# Shaping a nanobody against a bacterial HIT domain protein

A phenylalanine sits on a helix of this target, a HIT domain-containing protein from Pseudomonadota, amid a stretch of largely nonpolar side chains. The binder facing it was a nanobody of 117 residues. All structures and binding effects here were computed, and none is an experimental finding.

Target sequence: MEQFELDKRLDADTFSVAKLGLCELRLMNDKRWPWLILVPRRAKLAEIHDMTPLDQTMLTFEAAIVSQALKKATNCLKINTGALGNIVRQLHIHVIARNEGDAGWPGPVWGHGTRETYDDADAHDLIEKIRAAL

Starting nanobody: QVQLQESGGGLVQPGGSLRLSCAASGSTIRGNPVGWYRQAPGKQREPVAISLSVTRTLYAEPVKGRFTISRDNAQNKVYLQMNSLKPEDTAVYYCWLLRVAEIKMSWGQGTQVTVSS

Computed backbone of the complex, before any changes:
């Protein structure tokens, strides 16, 4: 039975936020948007339909918990939730806080502009706000 | 505040049975999903079973047919009956409760289950 391992690109591009019951919760290192990803801790998952009904149910619960926590932590206008895996094939679900006039509004964050990394203290502060709201 | 307390873990031989219990306080389990996770040494935490209601349950594939989750809404307790135990079932088992009105999950402290000859 193969162990779960976080994709190297996801690991390099994110900060750890929390380990949920099924998912690892990470913060994307791009300060333009408060941008979380959930990565179900199962080996060899590429698609939602690869998951058992139990895991799909847990993912939905955890996405809802994370979405509410992020909205509370940021007071954003809207949460965007989605998946895009053309480059990083490991299944991961994005949960992103959006406001009018933010970078690329009203378009999706994927592929927009150039990453702006966090100062470590700013990432830490946001992570603690998110954890407190979980 | 919500508290969950697991009990019923222990050492058991392969093929044996255990019944885990989880007592909830500070919130009702009625109307809320409840379930169990487990974490084996050196492994990631994984979902084991969910009770969505008295009659609607879901199980992880390795335990299907061997484990049964149940609930007692009146006593505010969740159970996991574990039959035909295997060494691979050795883990700390955690009870959880999702409070749907607050969209918040609470976890217990865990109870150790060890399956060894």
């Amino acid at each position: 039975m193969e162990q779960f391992e976080l994709d190297k690109r996801l690991d390099a591009d994110t900060f750890s936020v929390a380990k949920l019951g099924l998912c690892e919760l990470r913060l994307m290192n791009d300060k333009r948007w408060p941008w979380l990803i959930l990565v179900p801790r199962r080996a060899k998952l590429a698609e939602i339909h690869d998951m058992t009904p139990l895991d799909q149910t847990m993912l939905t619960f955890e996405a809802a918990i994370v979405s509410q926590a992020l909205k509370k932590a940021t007071n954003c206008l809207k949460i965007n939730t989605g998946a895009l895996g053309n480059i990083v094939r490991q299944l991961h679900i994005h949960v992103i806080a959006r406001n009018e006039g933010d970078a690329g509004w009203p378009g999706p964050v994927w592929g927009h502009g150039t990453r702006e990394t966090y100062d470590d203290a700013d990432a830490h502060d946001l992570i603690e706000k998110i954890r407190a709201a979980l | 505040q919500v508290q969950l307390q697991e009990s019923g873990g222990g050492l058991v031989q392969p093929g044996g049975s255990l019944r885990l219990s989880c007592a909830a306080s500070g919130s009702t389990i009625r109307g809320n999903p409840v379930g169990w996770y487990r974490q084996a040494p050196g492994k990631q935490r994984e979902p084991v079973a969910i009770s969505l209601s008295v009659t609607r349950t879901l199980y992880a594939e390795p335990v299907k047919g061997r484990f049964t989750i149940s609930r007692d809404n009146a006593q505010n307790k969740v159970y996991l009956q574990m039959n035909s135990l295997k060494p691979e079932d050795t883990a700390v088992y955690y009870c959880w409760l999702l409070r749907v009105a607050e969209i918040k999950m609470s976890w217990g402290q865990g109870t150790q289950v060890t399956v060894s000859s």

Residues are numbered sequentially along each chain, without an antibody numbering scheme. In the starting model, that phenylalanine, the target's Phe61, met the binder's Pro33 in CDR1, Leu52 in CDR2, and Trp96 and Leu98 in CDR3. Nearby, CDR2 lay against the target's Leu54 and Thr57, while CDR3 extended to Ile65 and Gln68. Each variant was made from the running best, at first the starting design, and every substitution was in the binder.

## 1. Positions 59 and 98

With tyrosine 59 to leucine and leucine 98 to glycine, the predicted interaction was severely undermined. Tyr59 in CDR2 had only grazed the target's Leu54, while Leu98 had rested on Phe61 and Ile65. The variant could not be placed reliably on the target. Removing a nonpolar side chain at 98 was a plausible cause, though the substitutions were not separated.

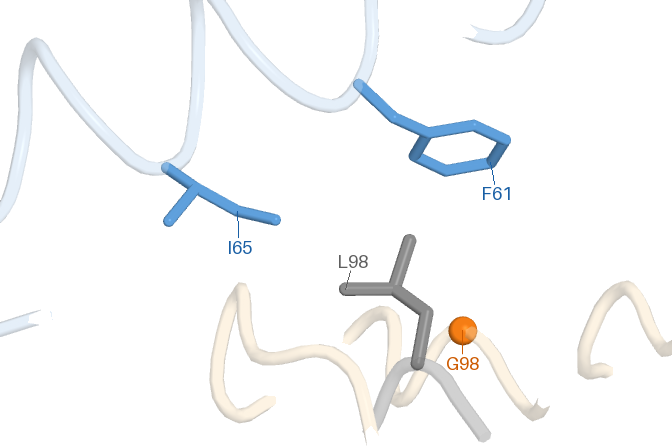
Leucine 98 to glycine beside Phe61 and Ile65, with the old side chain gray, the new one orange and target residues blue. Here and below, any dashes link polar atoms that lie close in one sampled model; the text goes by what most predictions agree on, which may be fewer bonds.

## 2. Positions 103 and 104

The predicted outcome for isoleucine 103 to leucine with lysine 104 to arginine, against the running best, was a wash. In CDR3, Leu103 kept isoleucine's contacts with the target's Ala64, Ile65 and Gln68. Arg104 still lay against the target's Leu134 and hydrogen-bonded to its backbone, while another backbone bond shifted from Ala133 to Ala132. Neither substitution was kept.

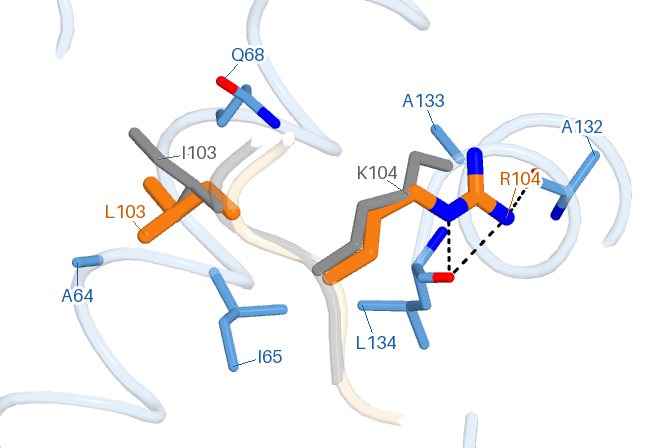
Isoleucine 103 to leucine and lysine 104 to arginine, with the target's Ala64, Ile65, Gln68 and Ala132 to Leu134.

## 3. Positions 34 and 98

The binder with valine 34 to alanine and leucine 98 to phenylalanine was predicted to outbind the running best. Position 34 in CDR1 had no stable target contact in either form. Phe98 met the target's Phe61 and Ile65 as leucine had, although the binder's Leu52 lost its hold on Phe61. An aromatic ring may have covered this patch more fully, but the gain belonged to the pair, and both were carried forward.

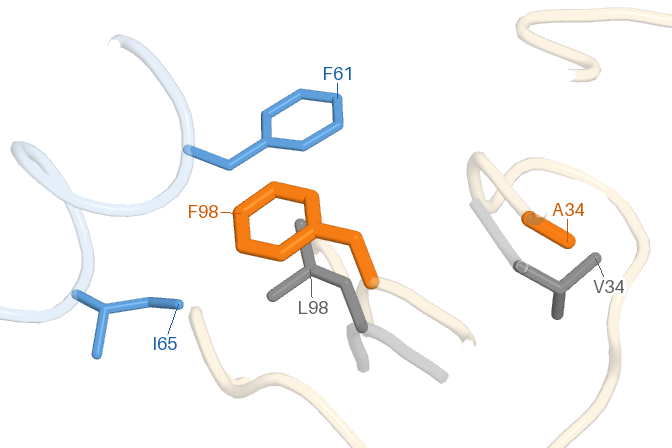
Valine 34 to alanine and leucine 98 to phenylalanine, with the target's Phe61 and Ile65.

## 4. Position 103

In the prediction, the isoleucine 103 to tryptophan variant was a far worse binder than the running best. Trp103 still reached the target's Ala64 and Gln68 but missed Ile65, and the binder's Glu102 lost its backbone hydrogen bond to Gln68. The large ring probably fitted poorly and disturbed the loop.

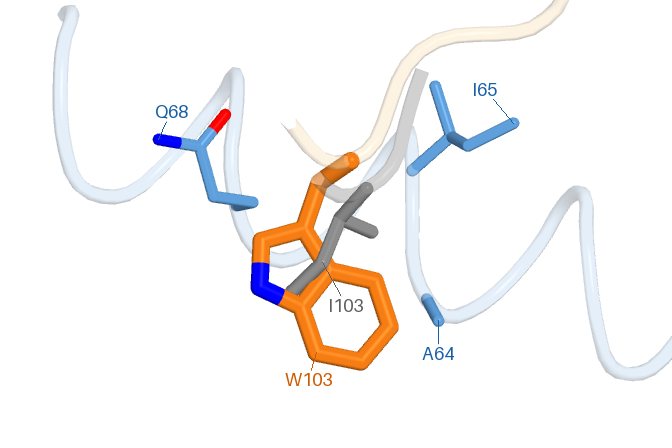
Isoleucine 103 to tryptophan, with the target's Ala64, Ile65 and Gln68.

## 5. Position 98

What phenylalanine 98 to isoleucine did to predicted binding was weaken it sharply. Ile98 touched the target's Phe61 but not Ile65, and the binder's Tyr37 came away from Met58. Contacts gained elsewhere, including a salt bridge from the binder's Glu46 to the target's Arg42, did not compensate. Being nonpolar was apparently not enough here: shape and reach mattered too.

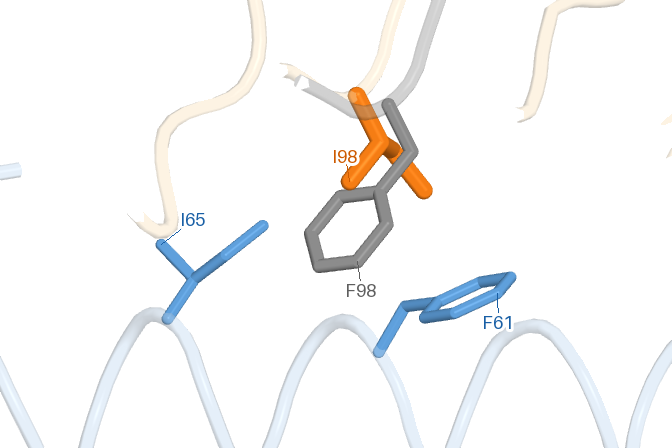
Phenylalanine 98 to isoleucine, with the target's Phe61 and Ile65.

## 6. Positions 98 and 105

Phenylalanine 98 to leucine, together with methionine 105 to isoleucine, badly undermined the modelled interaction. Leu98 kept the target's Phe61 but lost Ile65. Met105 in CDR3 had spanned the target's Met58, Phe61 and Ile65, whereas the shorter, branched isoleucine missed Phe61. Either gap could have contributed.

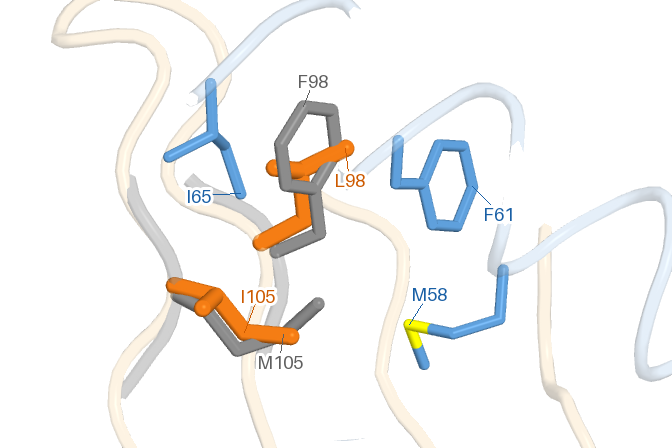
Phenylalanine 98 to leucine and methionine 105 to isoleucine, with the target's Met58, Phe61 and Ile65.

## 7. Positions 52 and 98

For leucine 52 to glycine with phenylalanine 98 to leucine, the computed outcome was a large loss against the running best. Leu52 had brushed the target's Thr57 and Phe61, and glycine made no lasting contact. Leu98 retained both Phe61 and Ile65, so the contacts explained little. Poorer coverage at 98 or a more flexible CDR2 might have been responsible.

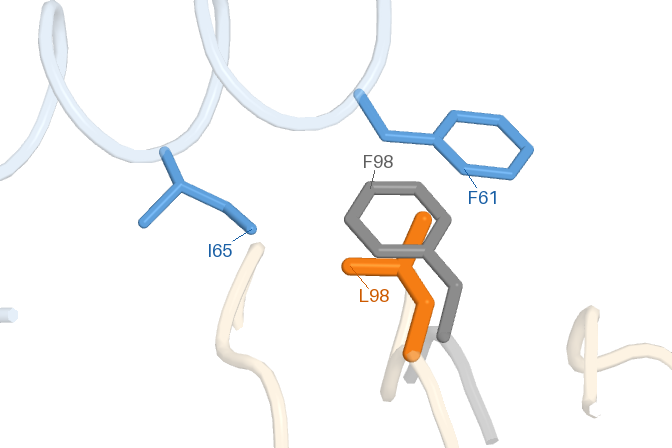
Phenylalanine 98 to leucine, with the target's Phe61 and Ile65.

## 8. Positions 59 and 98

The binder with tyrosine 59 to phenylalanine and phenylalanine 98 to aspartate fell far short of the running best in the prediction. No dependable binding arrangement emerged. Position 59, at the fringe of the target's Leu54, lost only a hydroxyl. A charge where Phe98 had met Phe61 and Ile65 was the likelier problem, since burying a carboxylate against nonpolar groups is costly.

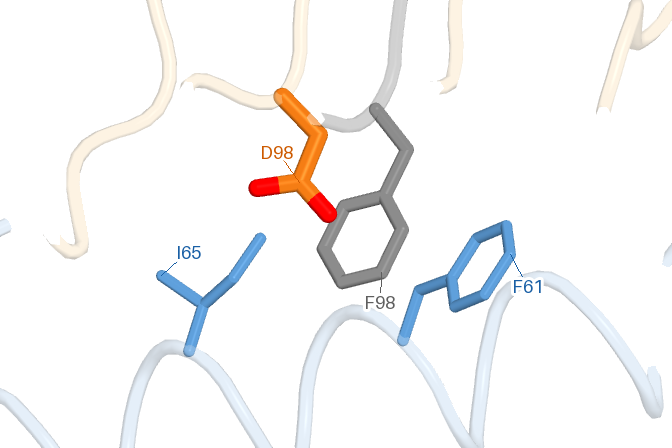
Phenylalanine 98 to aspartate, with the target's Phe61 and Ile65.

## 9. Position 103

The isoleucine 103 to serine variant was predicted to be a worse binder than the running best. Serine kept the target's Gln68 but gave up Ala64 and Ile65, and the binder's Glu102 again lost its backbone bond to Gln68. A small polar side chain seemed unable to seat the loop against the helix.

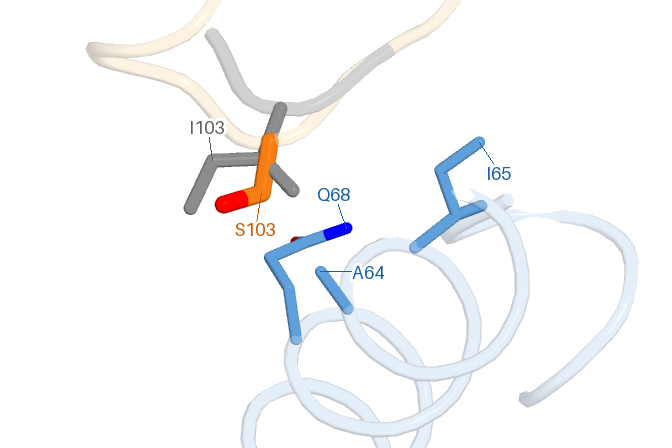
Isoleucine 103 to serine, with the target's Ala64, Ile65 and Gln68.

## 10. Positions 96 and 104

Tryptophan 96 to glutamate with lysine 104 to arginine greatly weakened predicted binding. Trp96 had lain against the target's Met58 and Phe61, but glutamate only skimmed Met58. Arg104 bonded to the backbone of the target's Leu134 instead of Ala133 and sat near the like-charged Lys72. Because arginine had been tolerated in variant 2, suspicion fell mainly on the lost tryptophan.

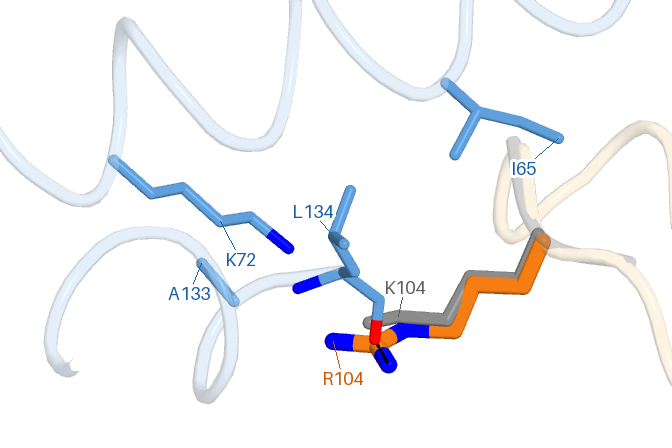
Lysine 104 to arginine, with the target's Ile65, Lys72, Ala133 and Leu134.

## 11. Positions 56 and 101

Due to arginine 56 to lysine and alanine 101 to glutamate, the predicted interaction was reinforced. Neither position 56 in CDR2 nor position 101 in CDR3 had a persistent target contact before or after, so the contacts did not explain the gain. Both substitutions joined the running best.

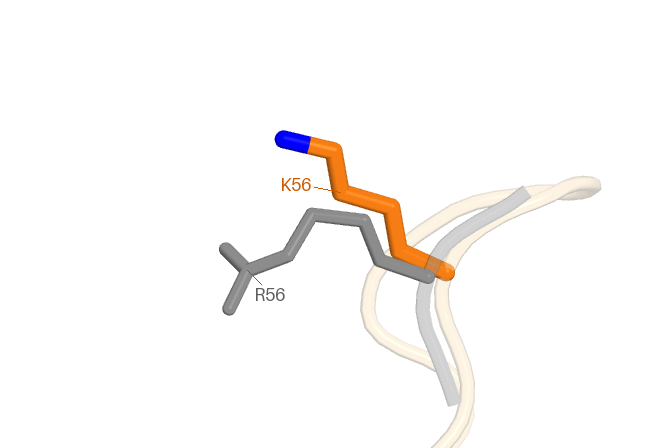
Arginine 56 to lysine, with no target residue near enough to be drawn.

## 12. Position 50

The computed outcome for isoleucine 50 to serine was a gain over the running best. Ile50 in CDR2 had rested on the target's Leu54 and Thr57, while serine only grazed Leu54. The binder's Leu52 now settled against Thr57, and its Tyr37 left the target's Gly21. The smaller side chain may have let CDR2 sit more comfortably. Ser50 was carried forward.

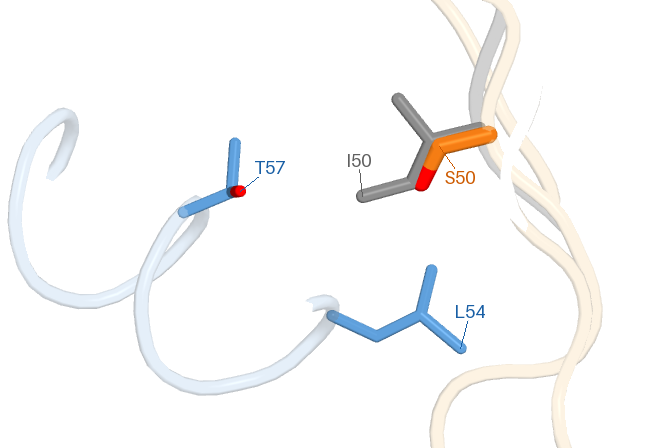
Isoleucine 50 to serine, with the target's Leu54 and Thr57.

## 13. Positions 58 and 98

The binder with leucine 58 to valine and phenylalanine 98 to tryptophan was predicted to underperform the running best by a wide margin. Leu58 in CDR2 had touched the target's Pro53 and Leu54, and Phe98 its Phe61 and Ile65, but the variant's placement was too uncertain to read. Tryptophan may have been too bulky, though valine's part could not be excluded.

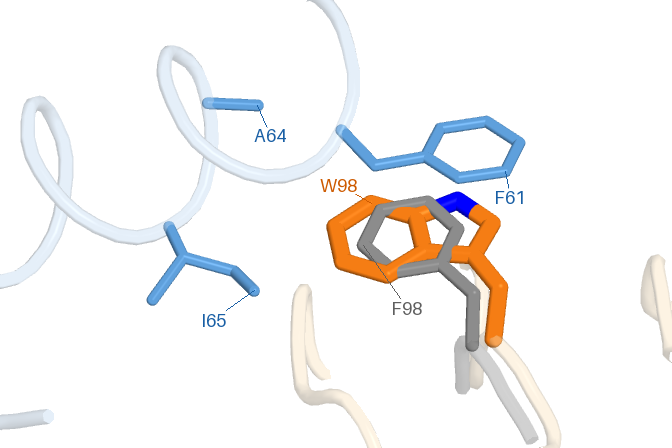
Phenylalanine 98 to tryptophan, with the target's Phe61, Ala64 and Ile65.

## 14. Position 59

As modelled, the tyrosine 59 to histidine variant was about as good a binder as the running best. Both rings made only glancing contact with the target's Leu54, which suggested a peripheral position with some latitude. Tyr59 stayed.

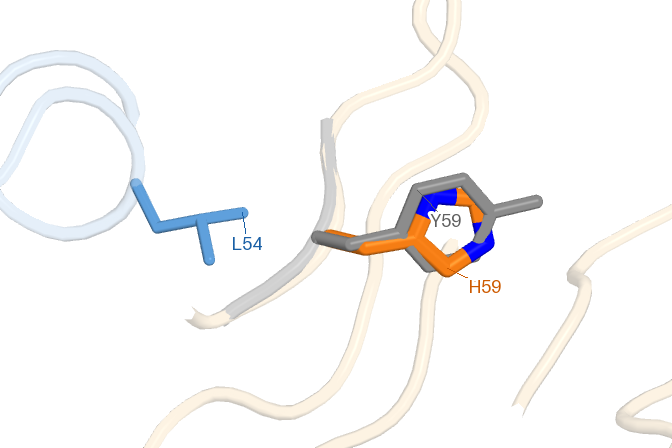
Tyrosine 59 to histidine, with the target's Leu54.

## 15. Position 103

What isoleucine 103 to valine did to predicted binding was leave it much as it was. Valine kept the contacts with the target's Ala64, Ile65 and Gln68, though not the backbone hydrogen bond that Ile103 by now made to Gln68. A slightly smaller aliphatic side chain apparently sufficed, but Ile103 was retained.

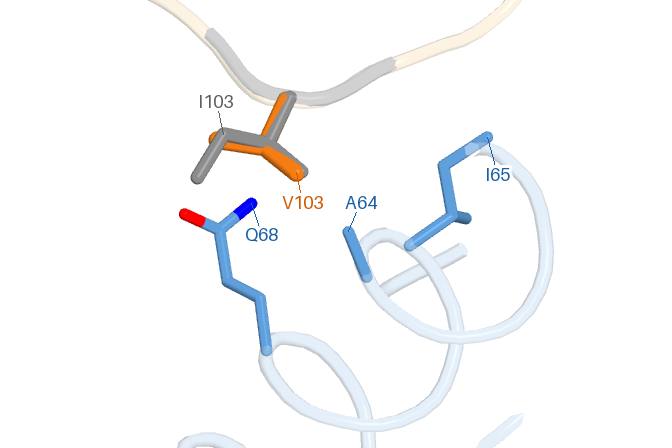
Isoleucine 103 to valine, with the target's Ala64, Ile65 and Gln68.

## 16. Position 103

With isoleucine 103 to aspartate, the modelled interaction was heavily undermined. Asp103 touched the target's Ala64 and Gln68 but lost Ile65. The backbone bonds from binder positions 102 and 103 to Gln68 disappeared, as did Lys104's hold on the target's Leu134. A charge on this largely nonpolar spot probably unsettled the neighbouring loop.

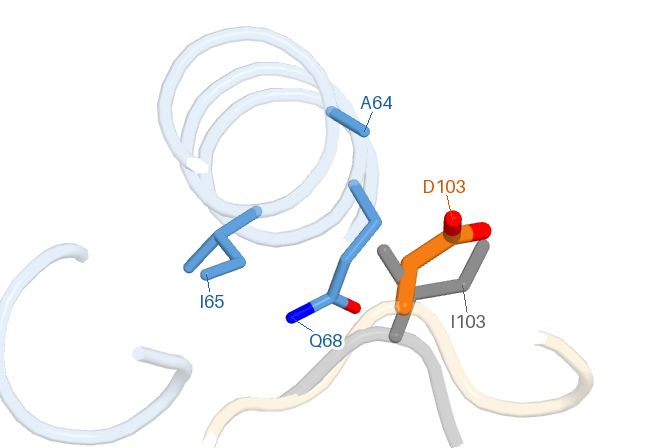
Isoleucine 103 to aspartate, with the target's Ala64, Ile65 and Gln68.

## 17. Position 58

For leucine 58 to glutamine, the predicted outcome was a wash against the running best. Glutamine gave up the target's Pro53 but still lay along Leu54, suggesting that this edge could accept a polar side chain. Leu58 remained.

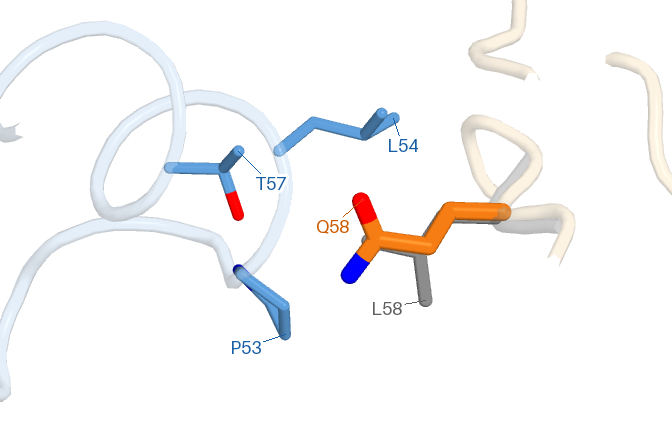
Leucine 58 to glutamine, with the target's Pro53, Leu54 and Thr57.

## What this target wants from a binder

The best design overall was variant 12, carrying Ala34, Ser50, Lys56, Phe98 and Glu101. It was predicted to bind far better than the start, with a confidently modelled interface.

Final nanobody: QVQLQESGGGLVQPGGSLRLSCAASGSTIRGNPAGWYRQAPGKQREPVASSLSVTKTLYAEPVKGRFTISRDNAQNKVYLQMNSLKPEDTAVYYCWLFRVEEIKMSWGQGTQVTVSS

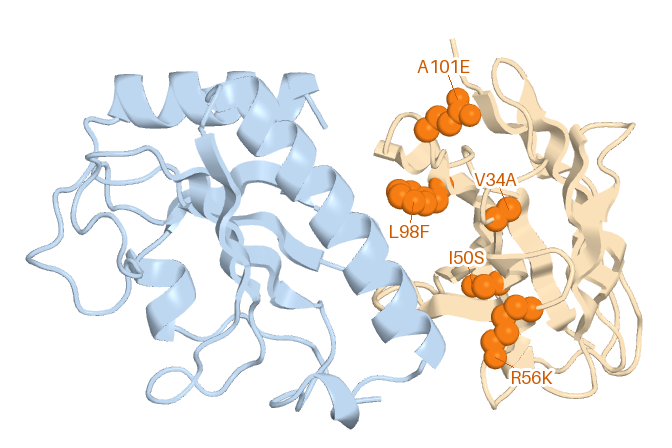
The final complex, with the target pale blue, the binder pale orange and side chains that differ from the start as orange spheres.

The predictions favored close nonpolar coverage of the target's Met58, Phe61 and Ile65, supplied chiefly by the binder's Trp96, Phe98 and Met105. Phenylalanine was the preferred residue at 98. Every variant replacing it fared far worse, although only isoleucine was tested alone. Position 103 favored a medium-sized aliphatic side chain: isoleucine, valine and leucine (tested in a pair) all reached the target's Ile65, while tryptophan, serine and aspartate missed it and lowered predicted binding.

Around this core, the final model had hydrogen bonds from the CDR3 backbone to the target's Gln68, from Lys104 to the target's C-terminal backbone, and from framework residues Gln44 and Arg45 to the target's Arg41 and Arg42. In CDR2, the predictions preferred serine to isoleucine at 50 and tolerated polar residues at 58 and 59. They argued against acidic side chains facing the nonpolar patch, against tryptophan at 103, and against giving up contact with Ile65.